# Fitting a minibinder to a RidA family protein

The surface covered on this RidA family protein combines helices, strands and connecting loops, with aromatic, aliphatic and charged side chains. The binder is a helical miniprotein of 74 residues.

Target sequence: MTTLERRFAEVPGHWQVPGHFKINHSHGIRVGDMIYVGGQEDLDADGNVNNPGDIVAQCKNVMESLKRVIENLGGTMGDVVQFNTFYAGELSYEEWQRTYDIRFSYFPAPGPTATGILIGEELNLPGIRVEVNAVAIVGSAATRIEAFDGGAQAVLDGTDAGEAPGV

Starting binder: SDRRFVRRLLRELRHFRDIDDFYEFLREFEKRVGEVDDPALARLFEELKEVLSRARSVGEVSREFRRLLERFLR

Co-folded model of the target and the binder:
């Protein structure tokens, strides 16, 4: 039986999951080259919400928090292969625009797989509007050399991808 | 043409998986509205933005986007 070593993220300024649990949550775990990042939210070291209700400010901070966890574990944001976002409350079109631009500014093109989910009214704390998690594989940020990514990017840029053949 | 553009987008809706796909769709729509002088297209864009802004579920957005695009194509 092979036992893989777990490395736990230790990021200055991150708080522990509220100390009412006997089980600690990690902000990030690395096993081999795989990095798993837990839900990142805009909290200070004491677990208080930094920017209640302000999804744009929160989005900047959660993306920086995600980046710090990944880097602490020896990865880069280019190593992210899966990225999930959870939204609470209604977002204006401007809020959609700003949060989209902020999130995807952290990834080289083509970006990671991504899922966005509407939670409804509230995440775990009043005033939290956005939470992200991710999976990264250290070393996977190699320059794009695959031939098949043009169609998806063209759709994202608003160009007509039409009847693009496989590349 | 604006009708061909909208018809293409209506076909693409079946591939949308999450709420970010609908926002990405509106980015493309916004570019088109800025390039052409079509008041009906501009009104459709405003309606689609409102649907996204009031979104409570992906299913609701998908149904309302489809309804509005189909109405435009009538």
């Amino acid at each position: 039986m092979t036992t893989l070593e777990r490395r736990f993220a230790e990021v200055p300024g991150h708080w522990q999951v509220p100390g009412h649990f006997k089980i600690n949550h990690s902000h990030g775990i690395r096993v081999g080259d795989m990095i798993y990042v837990g839900g990142q939210e805009d909290l200070d070291a004491d677990g208080n919400v930094n920017n209640p209700g302000d999804i744009v400010a929160q989005c900047k901070n959660v993306m920086e928090s995600l980046k710090r966890v990944i880097e602490n574990l020896g990865g880069t944001m280019g190593d992210v292969v899966q990225f999930n976002t959870f939204y609470a409350g209604e977002l204006s079109y401007e809020e959609w625009q700003r949060t989209y631009d902020i999130r995807f500014s952290y990834f080289p093109a083509p970006g990671p797989t991504a899922t966005g989910i509407l939670i409804g009214e509230e995440l775990n704390l009043p005033g939290i509007r956005v939470e992200v998690n991710a999976v990264a594989i250290v070393g996977s940020a190699a320059t794009r050399i695959e031939a098949f990514d043009g169609g998806a990017q063209a759709v994202l840029d608003g160009t007509d991808a039409g009847e693009a053949p496989g590349v | 043409s604006d009708r061909r553009f909208v018809r293409r987008l209506l076909r693409e809706l079946r591939h949308f998986r999450d709420i970010d796909d609908f926002y990405e769709f509106l980015r493309e729509f916004e570019k088109r509205v800025g390039e052409v002088d079509d008041p009906a297209l501009a009104r459709l864009f405003e309606e689609l933005k409102e649907v996204l802004s009031r979104a409570r579920s992906v299913g609701e957005v998908s149904r309302e986007f489809r309804r509005l695009l189909e109405r435009f194509l009538r």

Every structure and binding effect here is computed, not measured. Each mutant carries substitutions in the binder and is compared with the working design, the best so far.

## E24L and E64R

Problem: The starting binder has no reliable pose, so its contacts are unknown. What follows from E24L in helix 2 and E64R in helix 4?

Solution: Predicted binding is stronger, and this becomes the working design. L24 lies against target W96 and Y100, while R64 makes no lasting contact. Leucine plausibly suits these rings better than a charged glutamate, though neither substitution is tested alone.

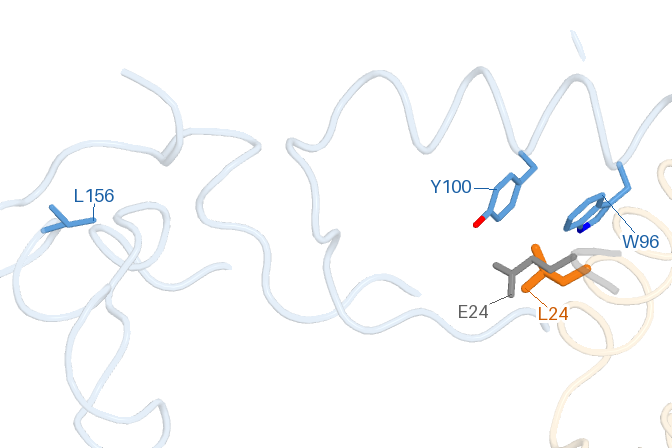
E24L, with the old side chain gray, the new one orange, and target W96, Y100 and L156 blue. The close-ups each come from a single predicted structure, whose polar contacts are dashed; the text follows the consensus of the predictions, so the two can differ.

## Y23S and E28A

Problem: In helix 2, Y23 touches target L91, Y93 and W96 and hydrogen-bonds to the L91 backbone, while E28 has no steady partner. How do serine and alanine fare?

Solution: The mutant scores below the working design and is dropped. It has no dependable pose, so contacts cannot show why.

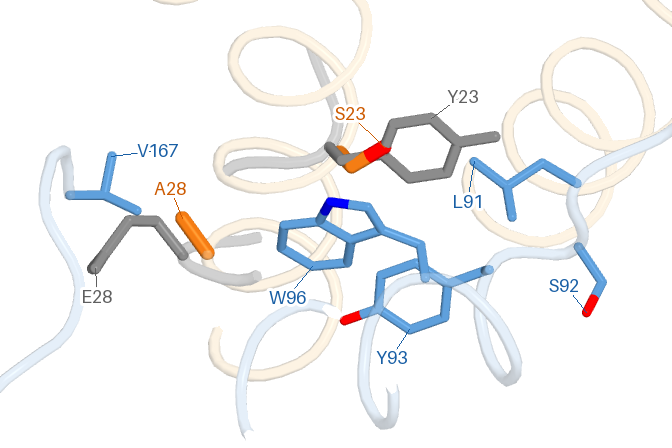
Y23S and E28A with target L91, S92, Y93 and W96.

## Y23G

Problem: What if the same tyrosine, lying on target L91, Y93 and W96, becomes glycine?

Solution: Predicted binding is stronger, and G23 stays. It only grazes target Y93 and W96, but binder D20, R27 and L52 now meet target Y100, W96 and Y93, respectively. Hydrogen bonds from binder D18 and D20 to target G116 and Y87 disappear. Removing the ring may let the helix settle against the aromatic patch.

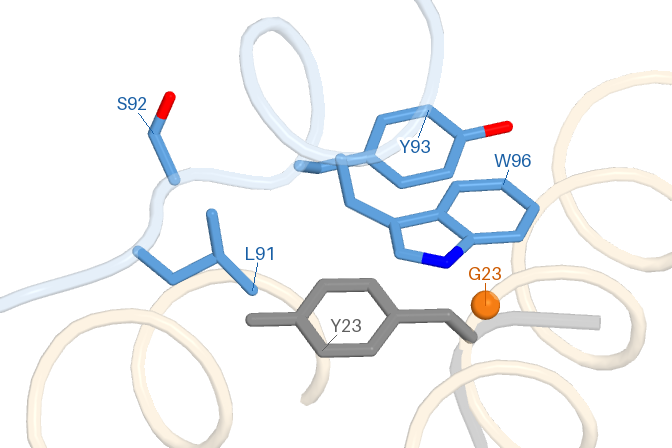
Y23G with target L91, S92, Y93 and W96.

## G23Y and L52A

Problem: G23 grazes target Y93 and W96, and L52 in helix 3 rests on that Y93. What happens when tyrosine returns at 23 and L52 becomes alanine?

Solution: Predicted binding is far weaker, so neither is kept. Y23 regains its earlier contacts, binder D20 and R27 stop packing against target Y100 and W96, and A52 only brushes target L91. The earlier seating seems to return, now with less support from helix 3.

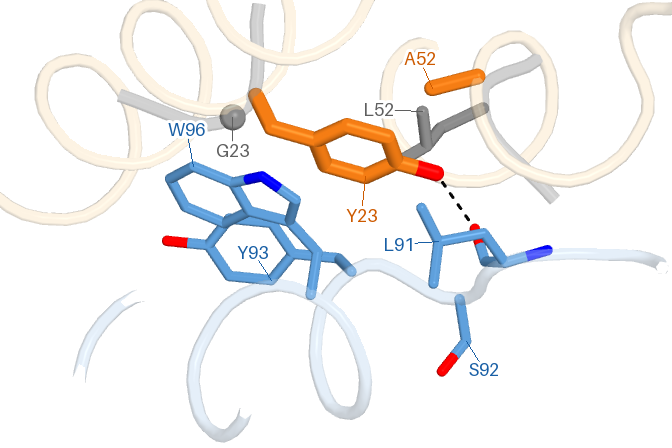
G23Y and L52A with target L91, S92, Y93 and W96.

## D18S and F72Y

Problem: Loop residue D18 sits against target T115 and G116, while F72 in helix 4 has no steady partner. Do serine and tyrosine change anything?

Solution: The mutant scores about level with the working design and is not adopted. S18 touches target T115 and hydrogen-bonds to the G116 backbone, perhaps an even trade. Y72 remains unengaged.

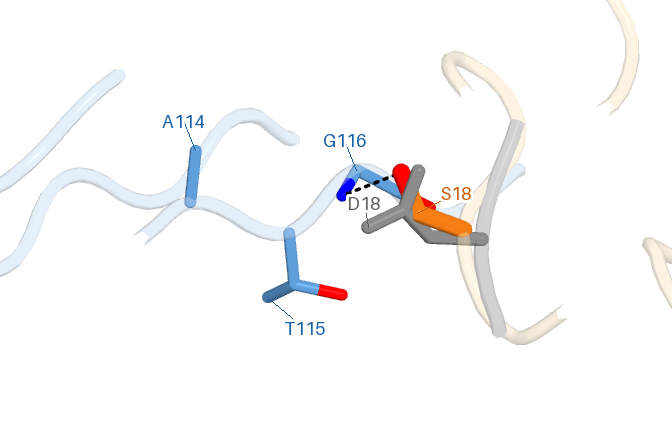
D18S with target A114, T115 and G116.

## D18H, D20Q and K49L

Problem: D18 touches target T115 and G116, and K49 in helix 3 touches target Y93. D20 in helix 2 hydrogen-bonds to target W96, lies against Y100 and forms a salt bridge with R103. What do D18H, D20Q and K49L bring?

Solution: The mutant scores far below the working design and is discarded. No reliable pose remains. Neutral glutamine cannot keep the salt bridge, a plausible cause, though the other substitutions may contribute.

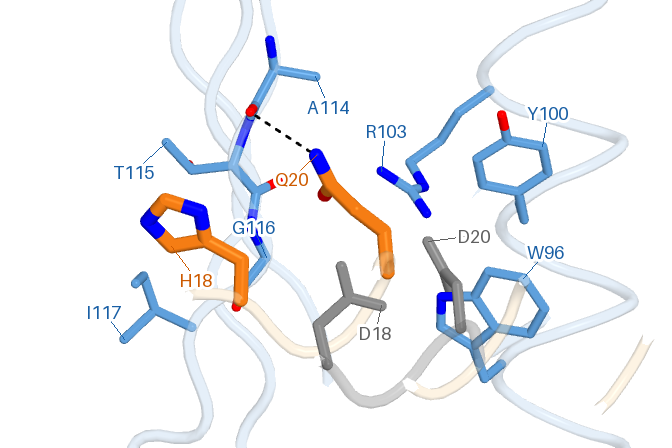
D20Q and D18H with target W96, Y100, R103, T115 and G116.

## D18S, I19N, K49L and S53Y

Problem: I19 in helix 2 nestles against target Y87, G116 and L118, sharing a backbone hydrogen bond with G116. D18 touches target T115 and G116, K49 meets target Y93, and S53 in helix 3 skims target E90 to S92. How do D18S, I19N, K49L and S53Y fare?

Solution: Predicted binding is much weaker, and all are dropped. The pose shifts: S18 still touches target T115, but L49 and Y53 lack steady contacts. N19 keeps the backbone bond and loses the packing, suggesting that this site prefers a hydrophobic side chain.

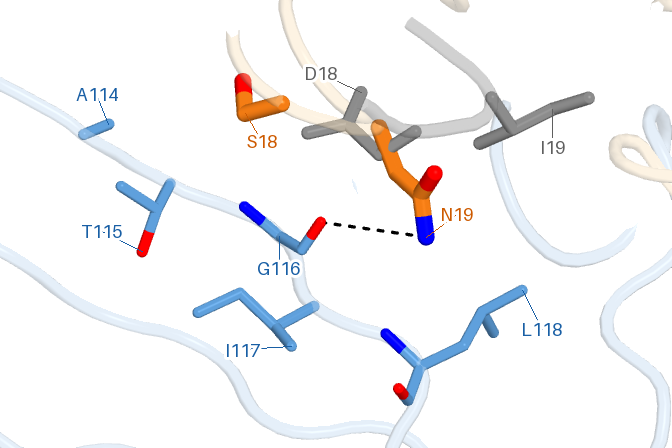
I19N and D18S with target T115, G116 and L118, the old binder laid onto the new pose.

## L26Q, K49V, S57E and V61I

Problem: L26 in helix 2 and K49 touch target Y93, while loop residue S57 and V61 in helix 4 graze target L118. What comes of L26Q, K49V, S57E and V61I?

Solution: The mutant scores below the working design, which stands. The new residues keep those contacts and hydrogen bonds form elsewhere, but binder R27 and E30 lose their packing on target W96 and Y93. That loss may outweigh the gains.

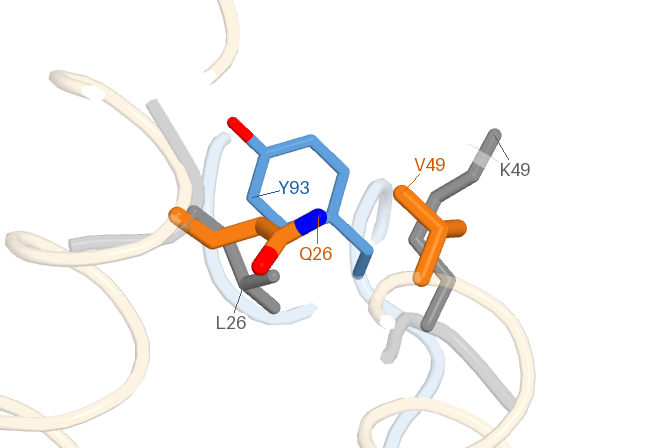
K49V and L26Q with target Y93.

## F25L, E28A and L52F

Problem: F25 and E28 in helix 2 have no steady partners, and L52 rests on target Y93. What is the effect of F25L, E28A and L52F?

Solution: Predicted binding is stronger, and all three carry forward. F52 spans target S92, Y93 and W96, and binder S53 gains a hydrogen bond to the Y93 backbone. L25 and A28 make no lasting contact, so the broader aromatic side chain is the likeliest contributor, though it is not isolated here.

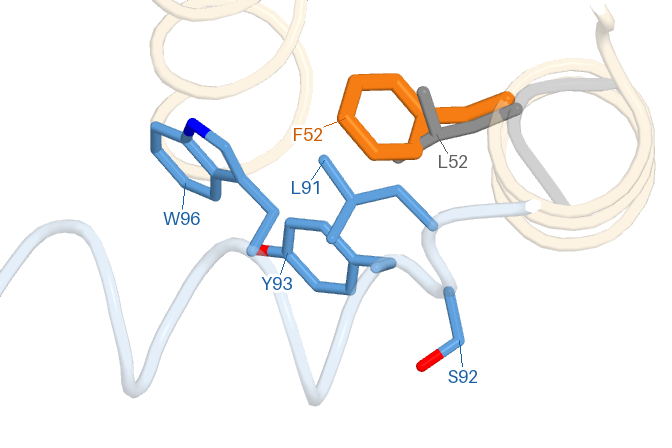
L52F with target S92, Y93 and W96, the old binder laid onto the new pose.

## L9A, E12L, D18S and S53A

Problem: L9 and E12 in helix 1 lack steady contacts. D18 touches target T115 and G116, while S53 touches target S92 and bonds to the Y93 backbone. Where do L9A, E12L, D18S and S53A lead?

Solution: The mutant scores above the working design and replaces it. L12 lies against target A152, V155 and L156, and binder F5, R8 and L25 join it on L156. S18 hydrogen-bonds to the target G116 backbone, while A9 and A53 make only glancing contacts. The added hydrophobic patch probably explains the gain.

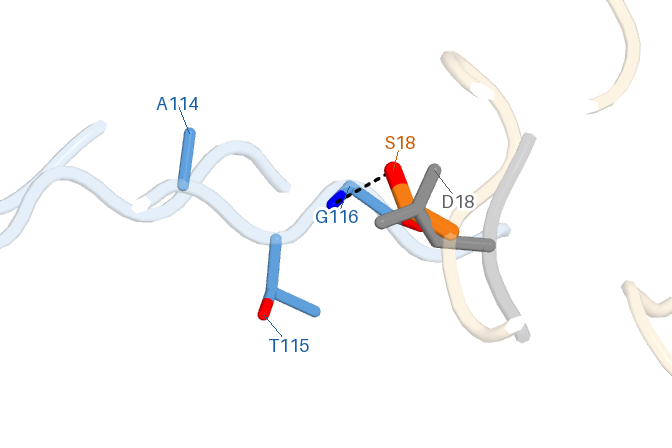
D18S with target A114, T115 and G116.

## F52V

Problem: F52 now covers target L91, S92, Y93 and W96. How does valine compare?

Solution: Predicted binding is weaker, so F52 stays. V52 barely reaches target L91. Although hydrophobic, it appears too short to span this surface.

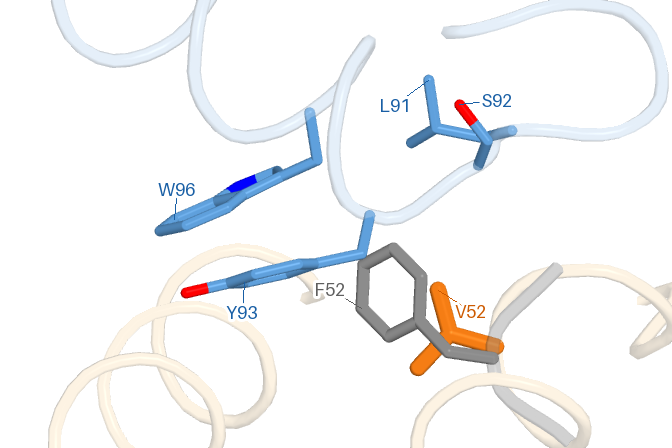
F52V with target L91, S92, Y93 and W96.

## K31L and V58K

Problem: K31 in helix 2 brushes target D157, and V58 in helix 4 skims target G116 to L118. What if they become leucine and lysine?

Solution: The pair scores below the working design and is set aside. L31 grazes target Q153, and K58 target T115 to L118. Such light contacts explain little, though removing a positive charge near an aspartate and adding one beside a hydrophobic strand could both be costly.

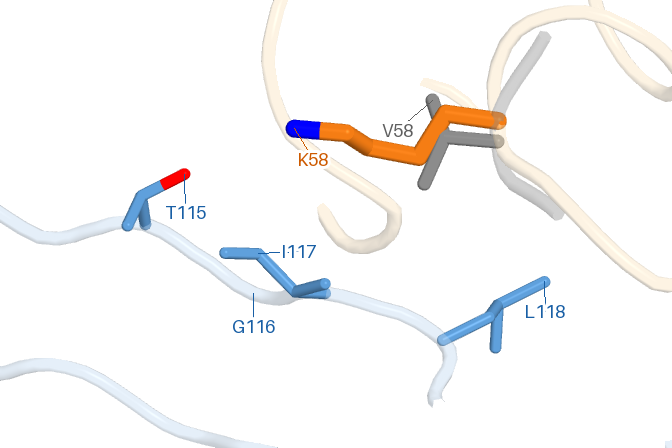
V58K with target T115, G116, I117 and L118.

## L24A

Problem: L24 lies against target W96 and Y100. What does alanine do here?

Solution: Predicted binding weakens, and leucine is retained. A24 only brushes target W96, suggesting that a methyl group cannot fill the space beside the rings.

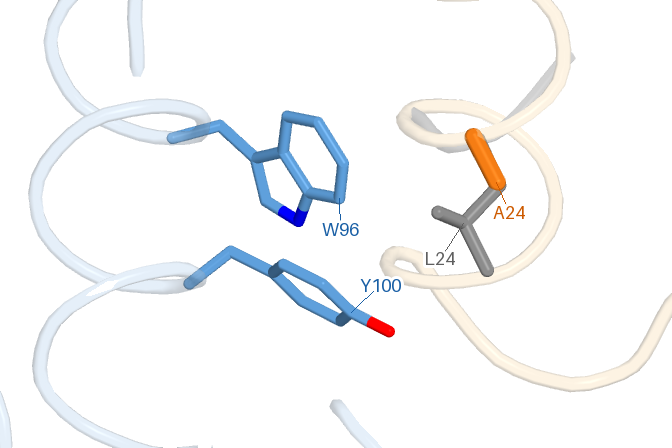
L24A with target W96 and Y100.

## H15S

Problem: H15 in helix 1 has no steady target partner. Does serine make a difference?

Solution: Predicted binding is essentially unchanged, and H15 stays. Serine finds no lasting contact either, which probably explains the tie.

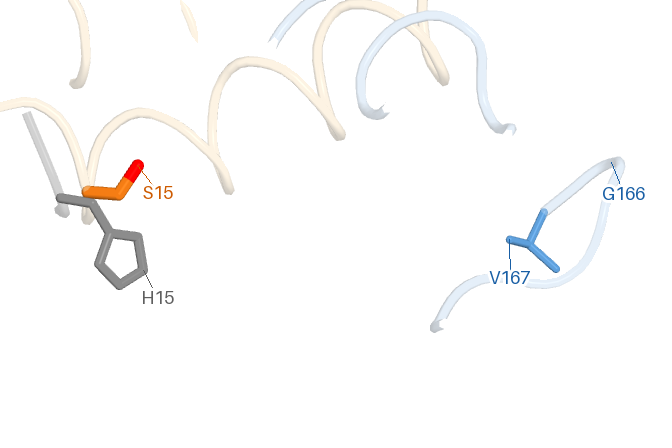
H15S with target G166 and V167.

## L12S and L24M

Problem: L12 touches target A152, V155 and L156, and L24 touches target W96 and Y100. How do serine at 12 and methionine at 24 fare?

Solution: The mutant scores below the working design and is not kept. M24 preserves its contacts, but S12 disengages, and binder F5 and R8 leave target L156. Losing the helix 1 patch is the likelier cause.

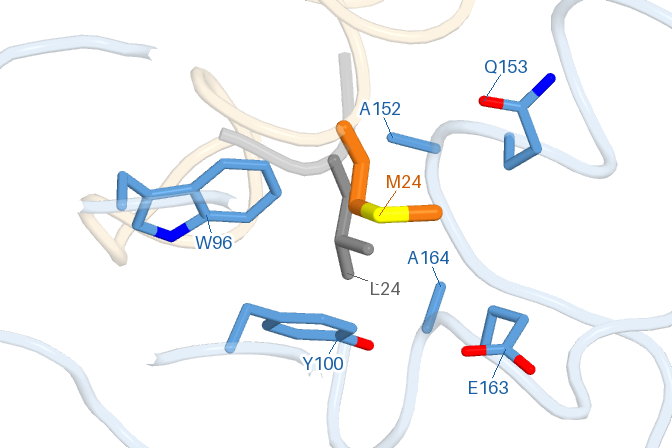
L24M with target W96, Y100, A152 and Q153.

## What this target wants from a binder

The best design carries L9A, E12L, D18S, Y23G, E24L, F25L, E28A, L52F, S53A and E64R. It scores far above the start, with a confidently predicted interface.

Final binder: SDRRFVRRALRLLRHFRSIDDFGLLLRAFEKRVGEVDDPALARLFEELKEVFARARSVGEVSRRFRRLLERFLR

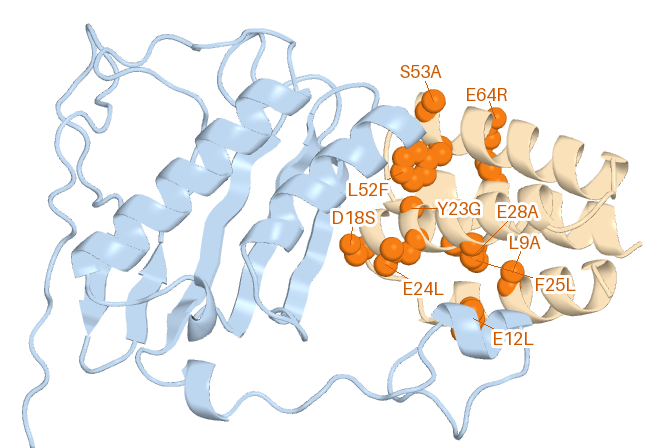
The final complex, with the target pale blue, the binder pale orange and side chains that differ from the start as orange spheres.

The predictions favor sizeable hydrophobic side chains around target Y93, W96 and Y100: leucine at binder position 24 and phenylalanine at 52, with glycine at 23 apparently making room. Single substitutions support each choice. Combined substitutions suggest that position 12 also needs a hydrophobic residue for target A152, V155 and L156, as does 19 for target Y87 and L118.

Polar contacts border this packing in the model. Binder S18 and I19 hydrogen-bond to the target G116 backbone, and binder E30 to target Y93 and Q97. Binder D20, R27 and R56 form salt bridges with target R103, D101 and E121, respectively.

The predictions argue against shrinking binder residues 24 or 52 and against restoring tyrosine at 23. Less directly, they disfavor polar residues at 12 or 19 and losing the negative charge at 20.